Nanobody variants against a DUF3783 domain-containing protein

The target is a DUF3783 domain-containing protein from Oscillospiraceae.

Target sequence: MTKVLLYNIEKGKAAKIKMLCHKLNIASQTVSKEEFGLKLKSLLGLDDDKTVKADSDFDEEMLYLADFYGAMLNIFLNQLKRQKTPVALKAVKTDTNIEFTSYELYREISAEREVLNNK

Starting nanobody, numbered sequentially rather than by an antibody scheme: DVQLVESGGGLVQPGGSLRLSCAASGFTFSTTAMGWFRQAPGKEREFIGAINVFGRGQYYAVSEKGRFTISRDNSKNTLYLQMNSLRPEDTAVYYCAADEKHYGGLMIEEEVDYWGQGTLVTVSS

Predicted complex (target, then binder):
């Protein structure tokens, strides 16, 4: 099921993103800071593991984009720009990162961004 | 000059396997997200999957999940696509793609920086 997880996004901006999701038949969910140490797999309801890793806080906005098709992804990203609600850190669901916590995902894609910025 | 050269295509029977390679030169491979697309006769080019610079952030199109595996070897500047359980509908030209701008598994066809020339895979009895 296509779904967007929202992290650290101001309430008004998050409401606009959730409305866009609704218009596109995309499920959406804000992840609370208490949940940042939970596996993404568990957040998506794919297992019942409630283990929460300690020291899992971050403050940057992020989106996790689960089960998007190619055309849907492009449409969603373009609409984020059009409605002036861009989010810098975005990641699609992978077989690898589904096993991460949200914090571990944040660290991974921040490291990817740093590699790209330091070429 | 940037070059992406795909190889490993050919004729294979249904249920068979192939491993495609994409040899890269002319850019810093280790800092570039890589991916695979394909184009079947008379159809639009479609995304297969991508892999991040670390070699562990694989993203696959839903239709190909479980049969295809993307990997990379940064020491050889080479991207791989392992295809298993091949079907006649997998017949297509397979393209290597390089993206120097996006991360997090985001590979958008219209924003790909470099394309290979393609390698033909034919799945037929």
């Amino acid at each position: 099921m296509t779904k967007v997880l929202l992290y650290n996004i101001e309430k008004g901006k998050a409401a606009k993103i959730k409305m866009l999701c609704h218009k596109l038949n995309i499920a959406s969910q804000t992840v609370s800071k208490e949940e940042f140490g939970l596996k993404l797999k568990s957040l998506l309801g794919l297992d019942d593991d409630k283990t929460v890793k300690a020291d899992s806080d971050f403050d940057e906005e992020m989106l996790y984009l689960a089960d998007f098709y190619g055309a849907m992804l492009n449409i969603f990203l373009n609409q984020l720009k059009r409605q002036k609600t861009p989010v810098a850190l975005k990641a699609v669901k992978t077989d690898t990162n589904i096993e991460f916590t949200s914090y571990e995902l944040y660290r991974e894609i921040s490291a990817e961004r740093e590699v790209l910025n330091n070429k | 000059d940037v070059q992406l050269v795909e190889s490993g295509g050919g004729l294979v029977q249904p249920g068979g396997s192939l491993r495609l390679s994409c040899a890269a030169s002319g850019f810093t491979f280790s800092t570039t997200a890589m991916g695979w697309f394909r184009q079947a006769p008379g159809k639009e080019r479609e995304f297969i999957g991508a892999i991040n610079v670390f070699g562990r952030g694989q993203y696959y199109a839903v239709s190909e999940k479980g049969r295809f595996t993307i990997s990379r070897d940064n020491s050889k500047n080479t991207l791989y696509l392992q295809m298993n359980s091949l079907r006649p509908e997998d017949t297509a030209v397979y393209y290597c793609a390089a993206d120097e701008k996006h991360y997090g598994g985001l590979m958008i066809e219209e924003e790909v920086d470099y394309w290979g020339q393609g390698t033909l895979v034919t799945v037929s009895s």

Every structure and binding outcome here comes from prediction, and none is measured.

1. We begin with Y59F in CDR2, and predicted binding is about the same. The tyrosine rests against target V92 and hydrogen-bonds to the backbone of target F68. Phenylalanine keeps the packing but gives up the bond, which suggests that the hydroxyl adds little here. The starting design remains our reference, the best so far, on which each step builds.

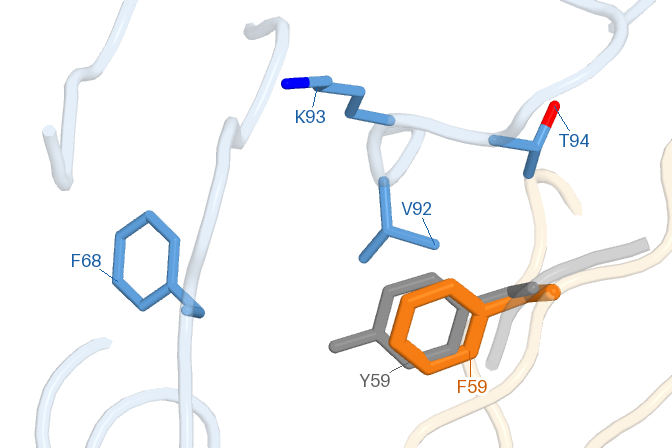
Y59F near target F68, V92 and T94, with the old side chain gray, the new one orange and target residues blue. Here and below, any dashes link polar atoms that lie close in one sampled model; only those that persist from model to model count as bonds in the text.

2. N52S+K101E leaves the prediction essentially level. Serine loses the asparagine's hydrogen bond to target E108 and only grazes E112, although binder V53 and F54 pick up contacts with that glutamate and may compensate. Binder position 101 merely brushes target L116 with either charge. We keep neither mutation.

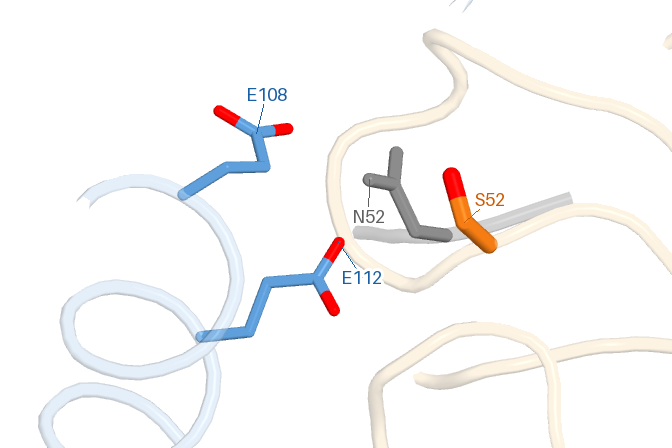
N52S beside target E108 and E112.

3. G57Q, in CDR2, is predicted to bind far more tightly. Glycine hardly reaches target T94, whereas glutamine hydrogen-bonds to it and lies against target T96, F100 and E108. Binder N52 and Y59 also gain hydrogen bonds to target E112. A long polar side chain apparently fills unused space while finding a bonding partner. This becomes the reference.

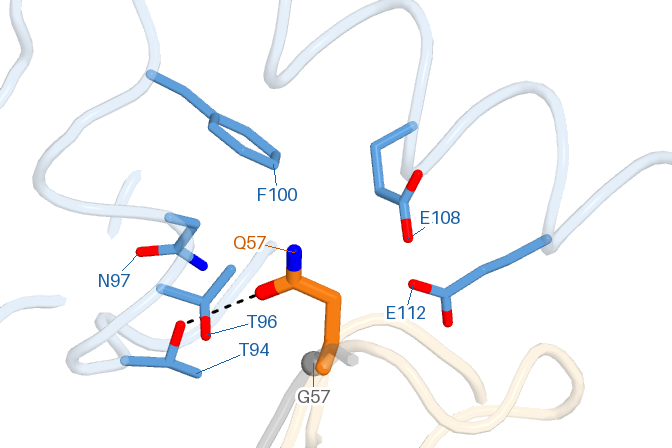
G57Q among target T94, T96, F100 and E108.

4. V53F+E100A is strongly disfavored by the calculation. Valine touches target V115, and phenylalanine spreads onto E112 and L116 as well. Binder position 100 keeps its backbone hydrogen bond to target K119 but loses its negative charge. Either the bulk or the missing charge could be responsible, and we drop both mutations.

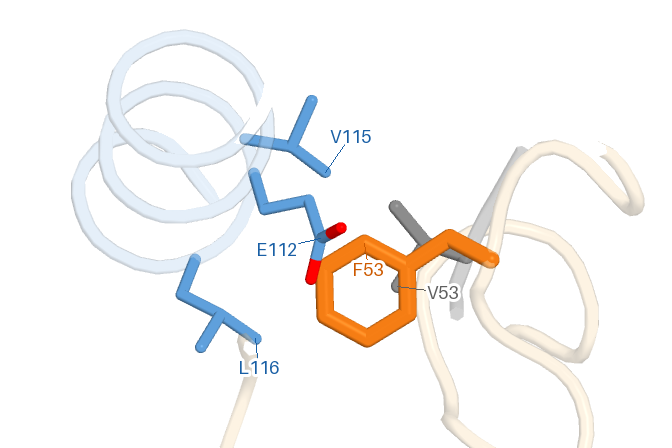
V53F against target E112, V115 and L116.

5. V53I makes no appreciable difference to computed binding. Isoleucine meets target V115 just as valine does, so the extra carbon seems tolerated without finding a new partner. The reference keeps valine.

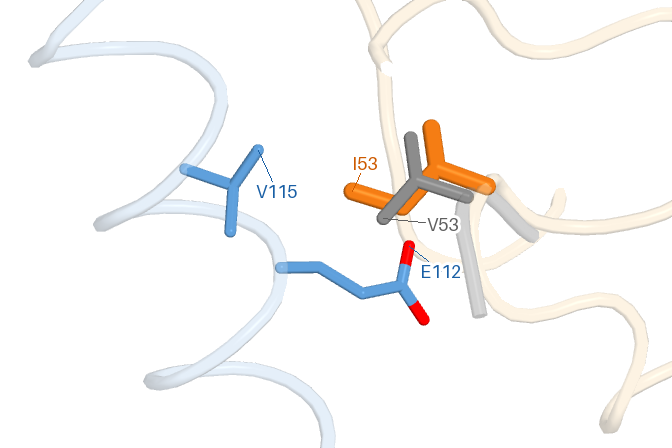
V53I beside target E112 and V115.

6. F54Y+G104Y is expected to be a much weaker binder. The ring at 54 stays on target E112 and V115 but leaves A111. In CDR3, Y104 makes many new contacts, including hydrogen bonds to target N97 and E108, yet loses the glycine's backbone pairing with target V92. That pairing may matter more than the additions, though the two mutations are not separated.

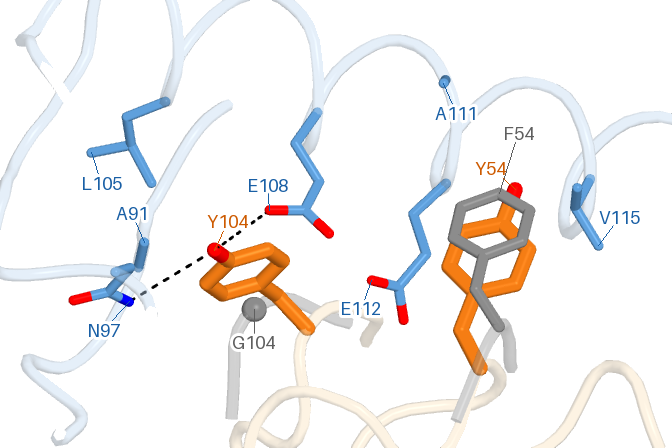
G104Y and F54Y with target N97, E108, A111, E112 and V115.

7. With E110L, in CDR3, the calculation shows no preference. The glutamate only skims target N74, and leucine finds no lasting contact, so a hydrophobic side chain seems to have nothing to cover here.

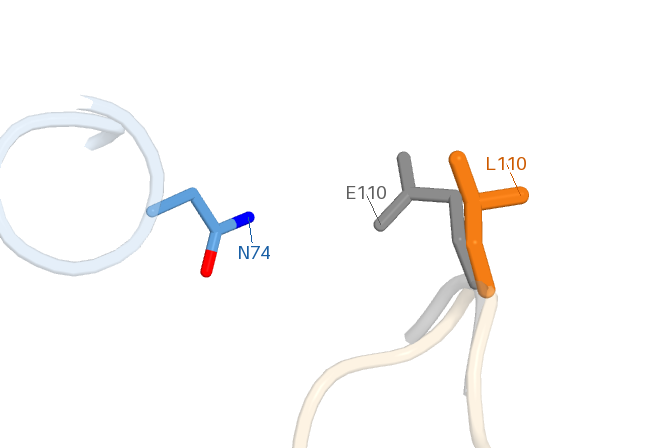
E110L near target N74.

8. E110K reverses the charge at the same position, and predicted binding holds steady. Lysine has no stable partner either, not even target N74. Acidic, hydrophobic and basic residues fare alike, as we would expect at the edge of an interface. The reference is still the design from step 3.

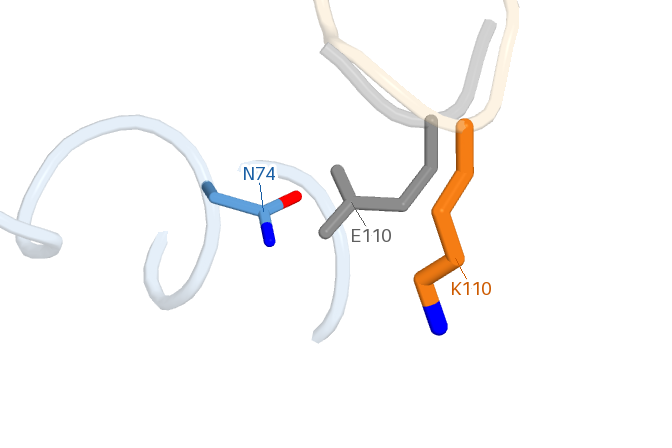
E110K near target N74.

9. F54I+H102F is predicted to bind far more weakly. In the reference, F54 covers A111, E112 and V115 on a target helix, while H102 just reaches target L116. The variant cannot be placed reliably on the target, so there are no new contacts to interpret. Losing the flat ring at 54 is a plausible cause, but H102F may contribute.

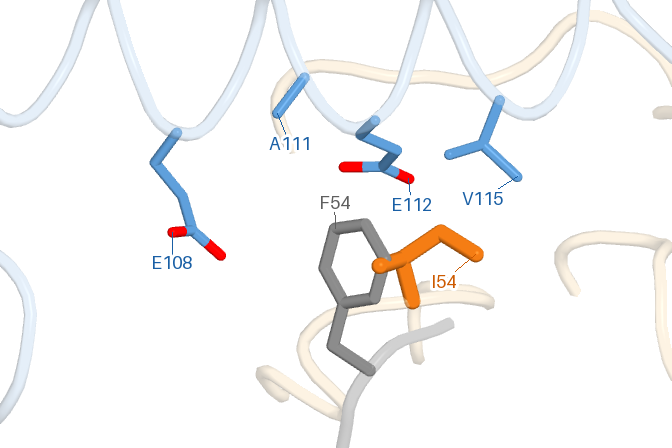
F54I with target E108, A111, E112 and V115.

10. G105L, in CDR3, is favored by the calculation. Glycine makes only glancing contact with target L73 and V92, while leucine settles against V92, a natural hydrophobic match. CDR2 contacts shift too: binder R56 gains a backbone hydrogen bond to target T96, and Y59 trades its bond to target E112 for one to the F68 backbone. The benefit may therefore be partly indirect. We carry G105L into the reference.

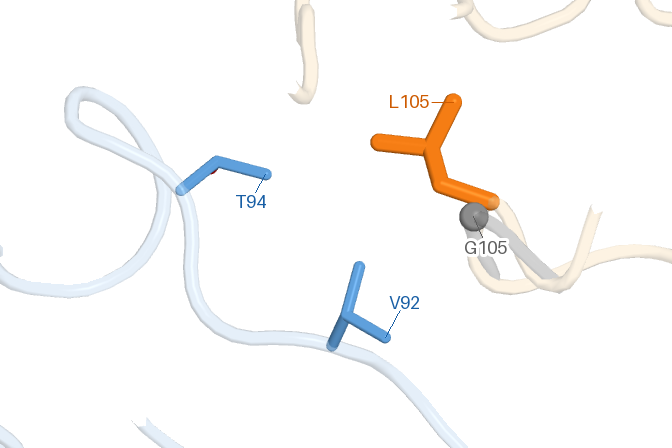
G105L beside target V92 and T94.

11. L105W is expected to give a far weaker binder. Tryptophan keeps target V92 and reaches much further, to target A91, T94, N97 and the helix carrying E108, I109 and E112. Meanwhile, binder R56 and Q57 lose their hydrogen bonds to target T96 and N97. The site seems to accept leucine, while the larger ring competes with CDR2 for the same surface.

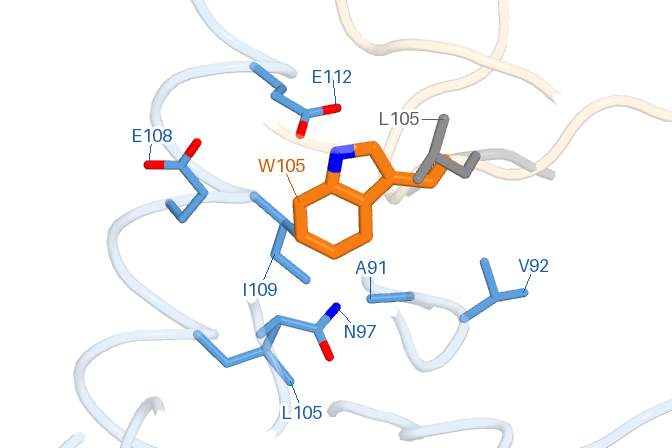
Binder L105W among target A91, V92, N97, E108, I109 and E112.

12. G104K is heavily disfavored by the calculation. Glycine uses its backbone to hydrogen-bond with target V92 and E112, and lysine holds no consistent contact at all. Salt bridges from binder E100 and E111 to target K119 and K81 also disappear. Together with step 6, this suggests that the loop needs glycine's small size or flexibility to pair with the target strand.

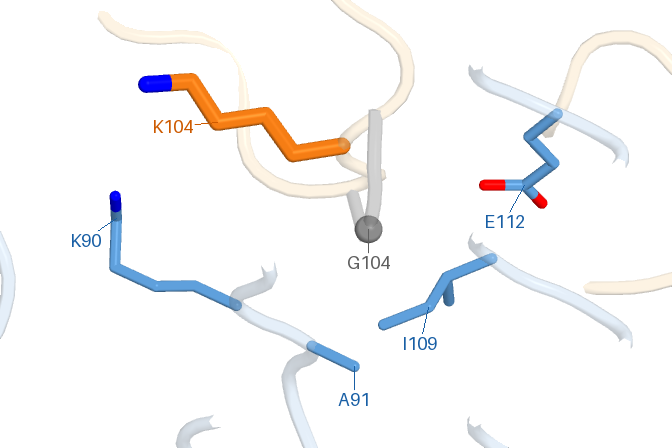
G104K with target K90, A91, I109 and E112.

13. N52D+R56S is predicted to bind much more weakly. N52 hydrogen-bonds to target E108 and E112, and aspartate instead puts a negative charge beside both. Serine at 56 gives up the salt bridge to target E108 and the backbone bond to T96. Both mutations look poorly suited to this acidic patch, though we cannot divide the cost between them.

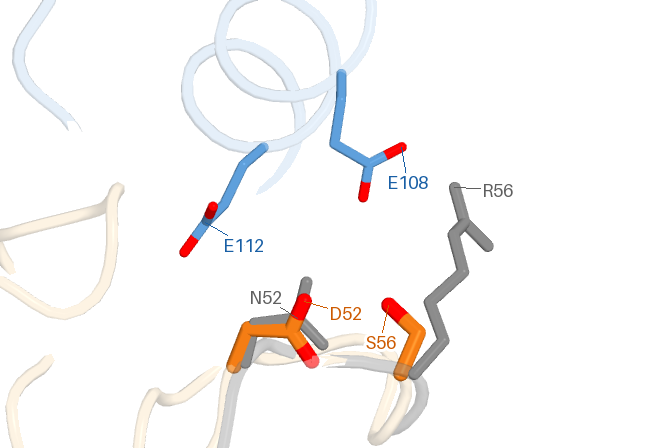
N52D and R56S facing target E108 and E112.

14. T31A+M107F is expected to be a stronger binder. In CDR1, alanine stays against target V115 and K119 but loses a backbone hydrogen bond to the latter. Neither residue at 107 engages the target steadily. Nearby, binder L106 exchanges target L73 for A91, and binder L105 loses its packing with V92. These contacts do not explain the gain, and both mutations enter the reference together.

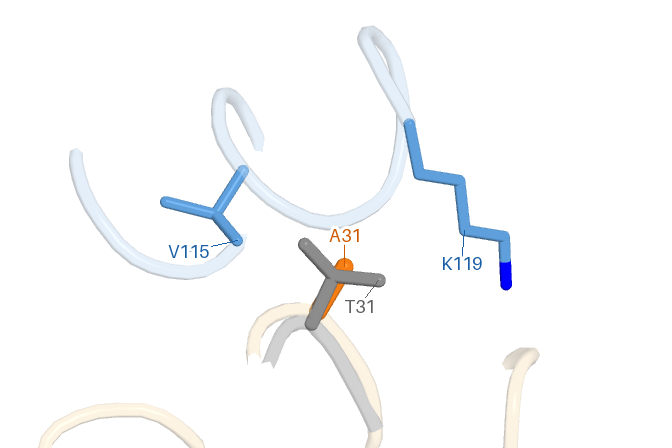
T31A beside target V115 and K119.

15. L106W is disfavored by the calculation. Leucine lies along target K90 and A91. Tryptophan leaves A91, reaches target L73 and L77, and hydrogen-bonds to the K90 backbone, while binder framework residue V62 loses touch with target Y69. The large ring may shift how the nanobody sits, but the contacts give no clear cause.

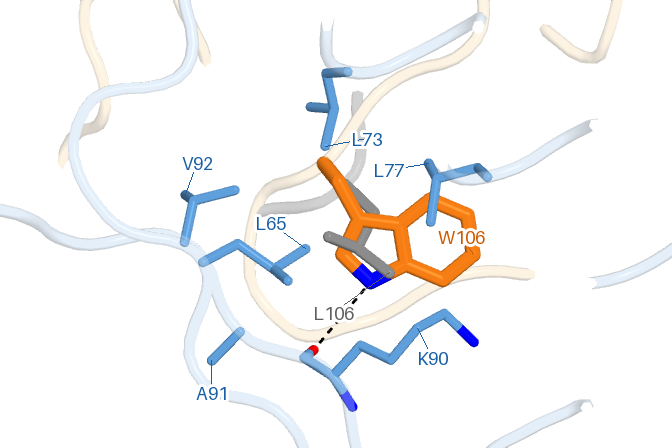
L106W among target L73, L77, K90 and A91.

16. A31G+Q57L is predicted to bind more weakly. Glycine regains a backbone hydrogen bond to target K119 but gives up alanine's packing. Leucine lies against target T96, N97, F100 and E108, yet cannot make glutamine's hydrogen bonds to T94 and N97. This largely polar patch probably prefers an amide, although the loss at 31 may also count.

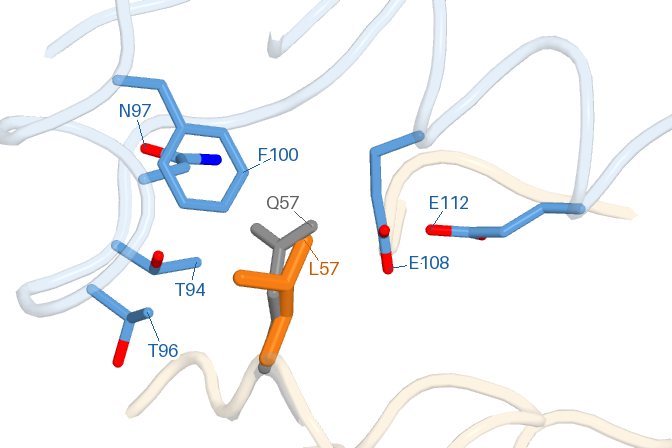
Q57L among target T94, T96, N97, F100 and E108.

17. With N52L, we expect a far weaker binder. Asparagine bonds to target E108 and E112, and the leucine variant yields no trustworthy arrangement of the complex. Since serine is tolerated in step 2, the likely trouble goes beyond lost bonds to a bulkier, nonpolar group pressed against two carboxylates.

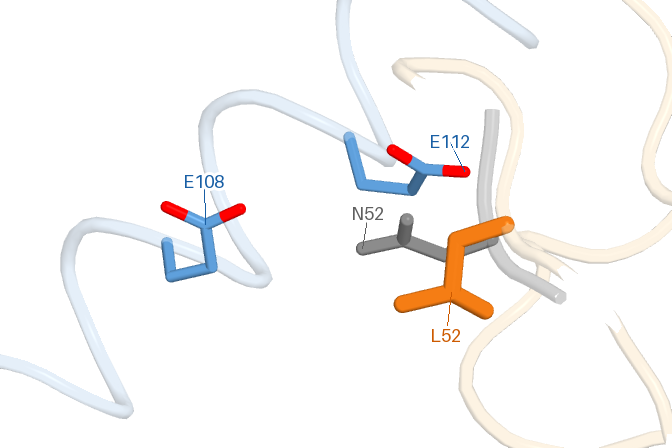
N52L with target E108 and E112.

18. Y103D, in CDR3, is predicted to bind more weakly. Tyrosine hydrogen-bonds to the backbone of target A88 and nestles among L89, E112, R113 and L116, bridging a strand and a helix. Aspartate retains only target E112 and R113, and is presumably too short and polar to replace the ring. The reference keeps tyrosine.

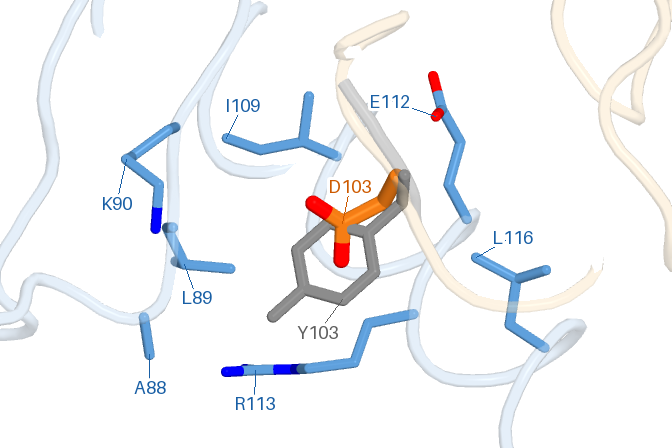
Y103D among target A88, L89, E112, R113 and L116.

The best design overall comes from step 14. It carries T31A+G57Q+G105L+M107F and is predicted to bind far more tightly than the start, with a confidently modelled interface.

Final sequence: DVQLVESGGGLVQPGGSLRLSCAASGFTFSATAMGWFRQAPGKEREFIGAINVFGRQQYYAVSEKGRFTISRDNSKNTLYLQMNSLRPEDTAVYYCAADEKHYGLLFIEEEVDYWGQGTLVTVSS

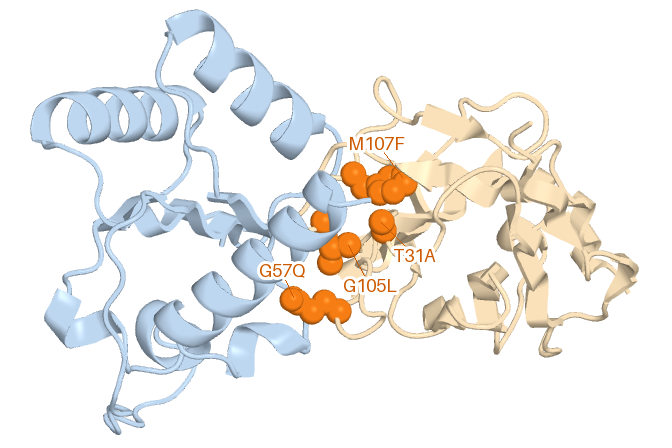
The final complex, with the target pale blue, the binder pale orange and side chains that differ from the start as orange spheres.

So what does this target want? The predictions favor an interface carried by CDR2 and CDR3. In CDR2, that means glutamine at 57 to bond with target T94 and N97, and a small, neutral polar residue at 52 facing target E108 and E112. Arginine at 56 and phenylalanine at 54 also look worth keeping, though that evidence comes from paired mutations. Valine or isoleucine serves at 53.

In CDR3, the predictions favor tyrosine at 103, glycine at 104 for backbone pairing with target V92, and leucines at 105 and 106. Binder A31 and F107 are favored as a pair, while position 110 seems indifferent. The calculation argues against acidic or bulky nonpolar residues at 52, aspartate at 103, large side chains at 104 and tryptophan at 105 or 106, even when the bigger residue touches more of the target.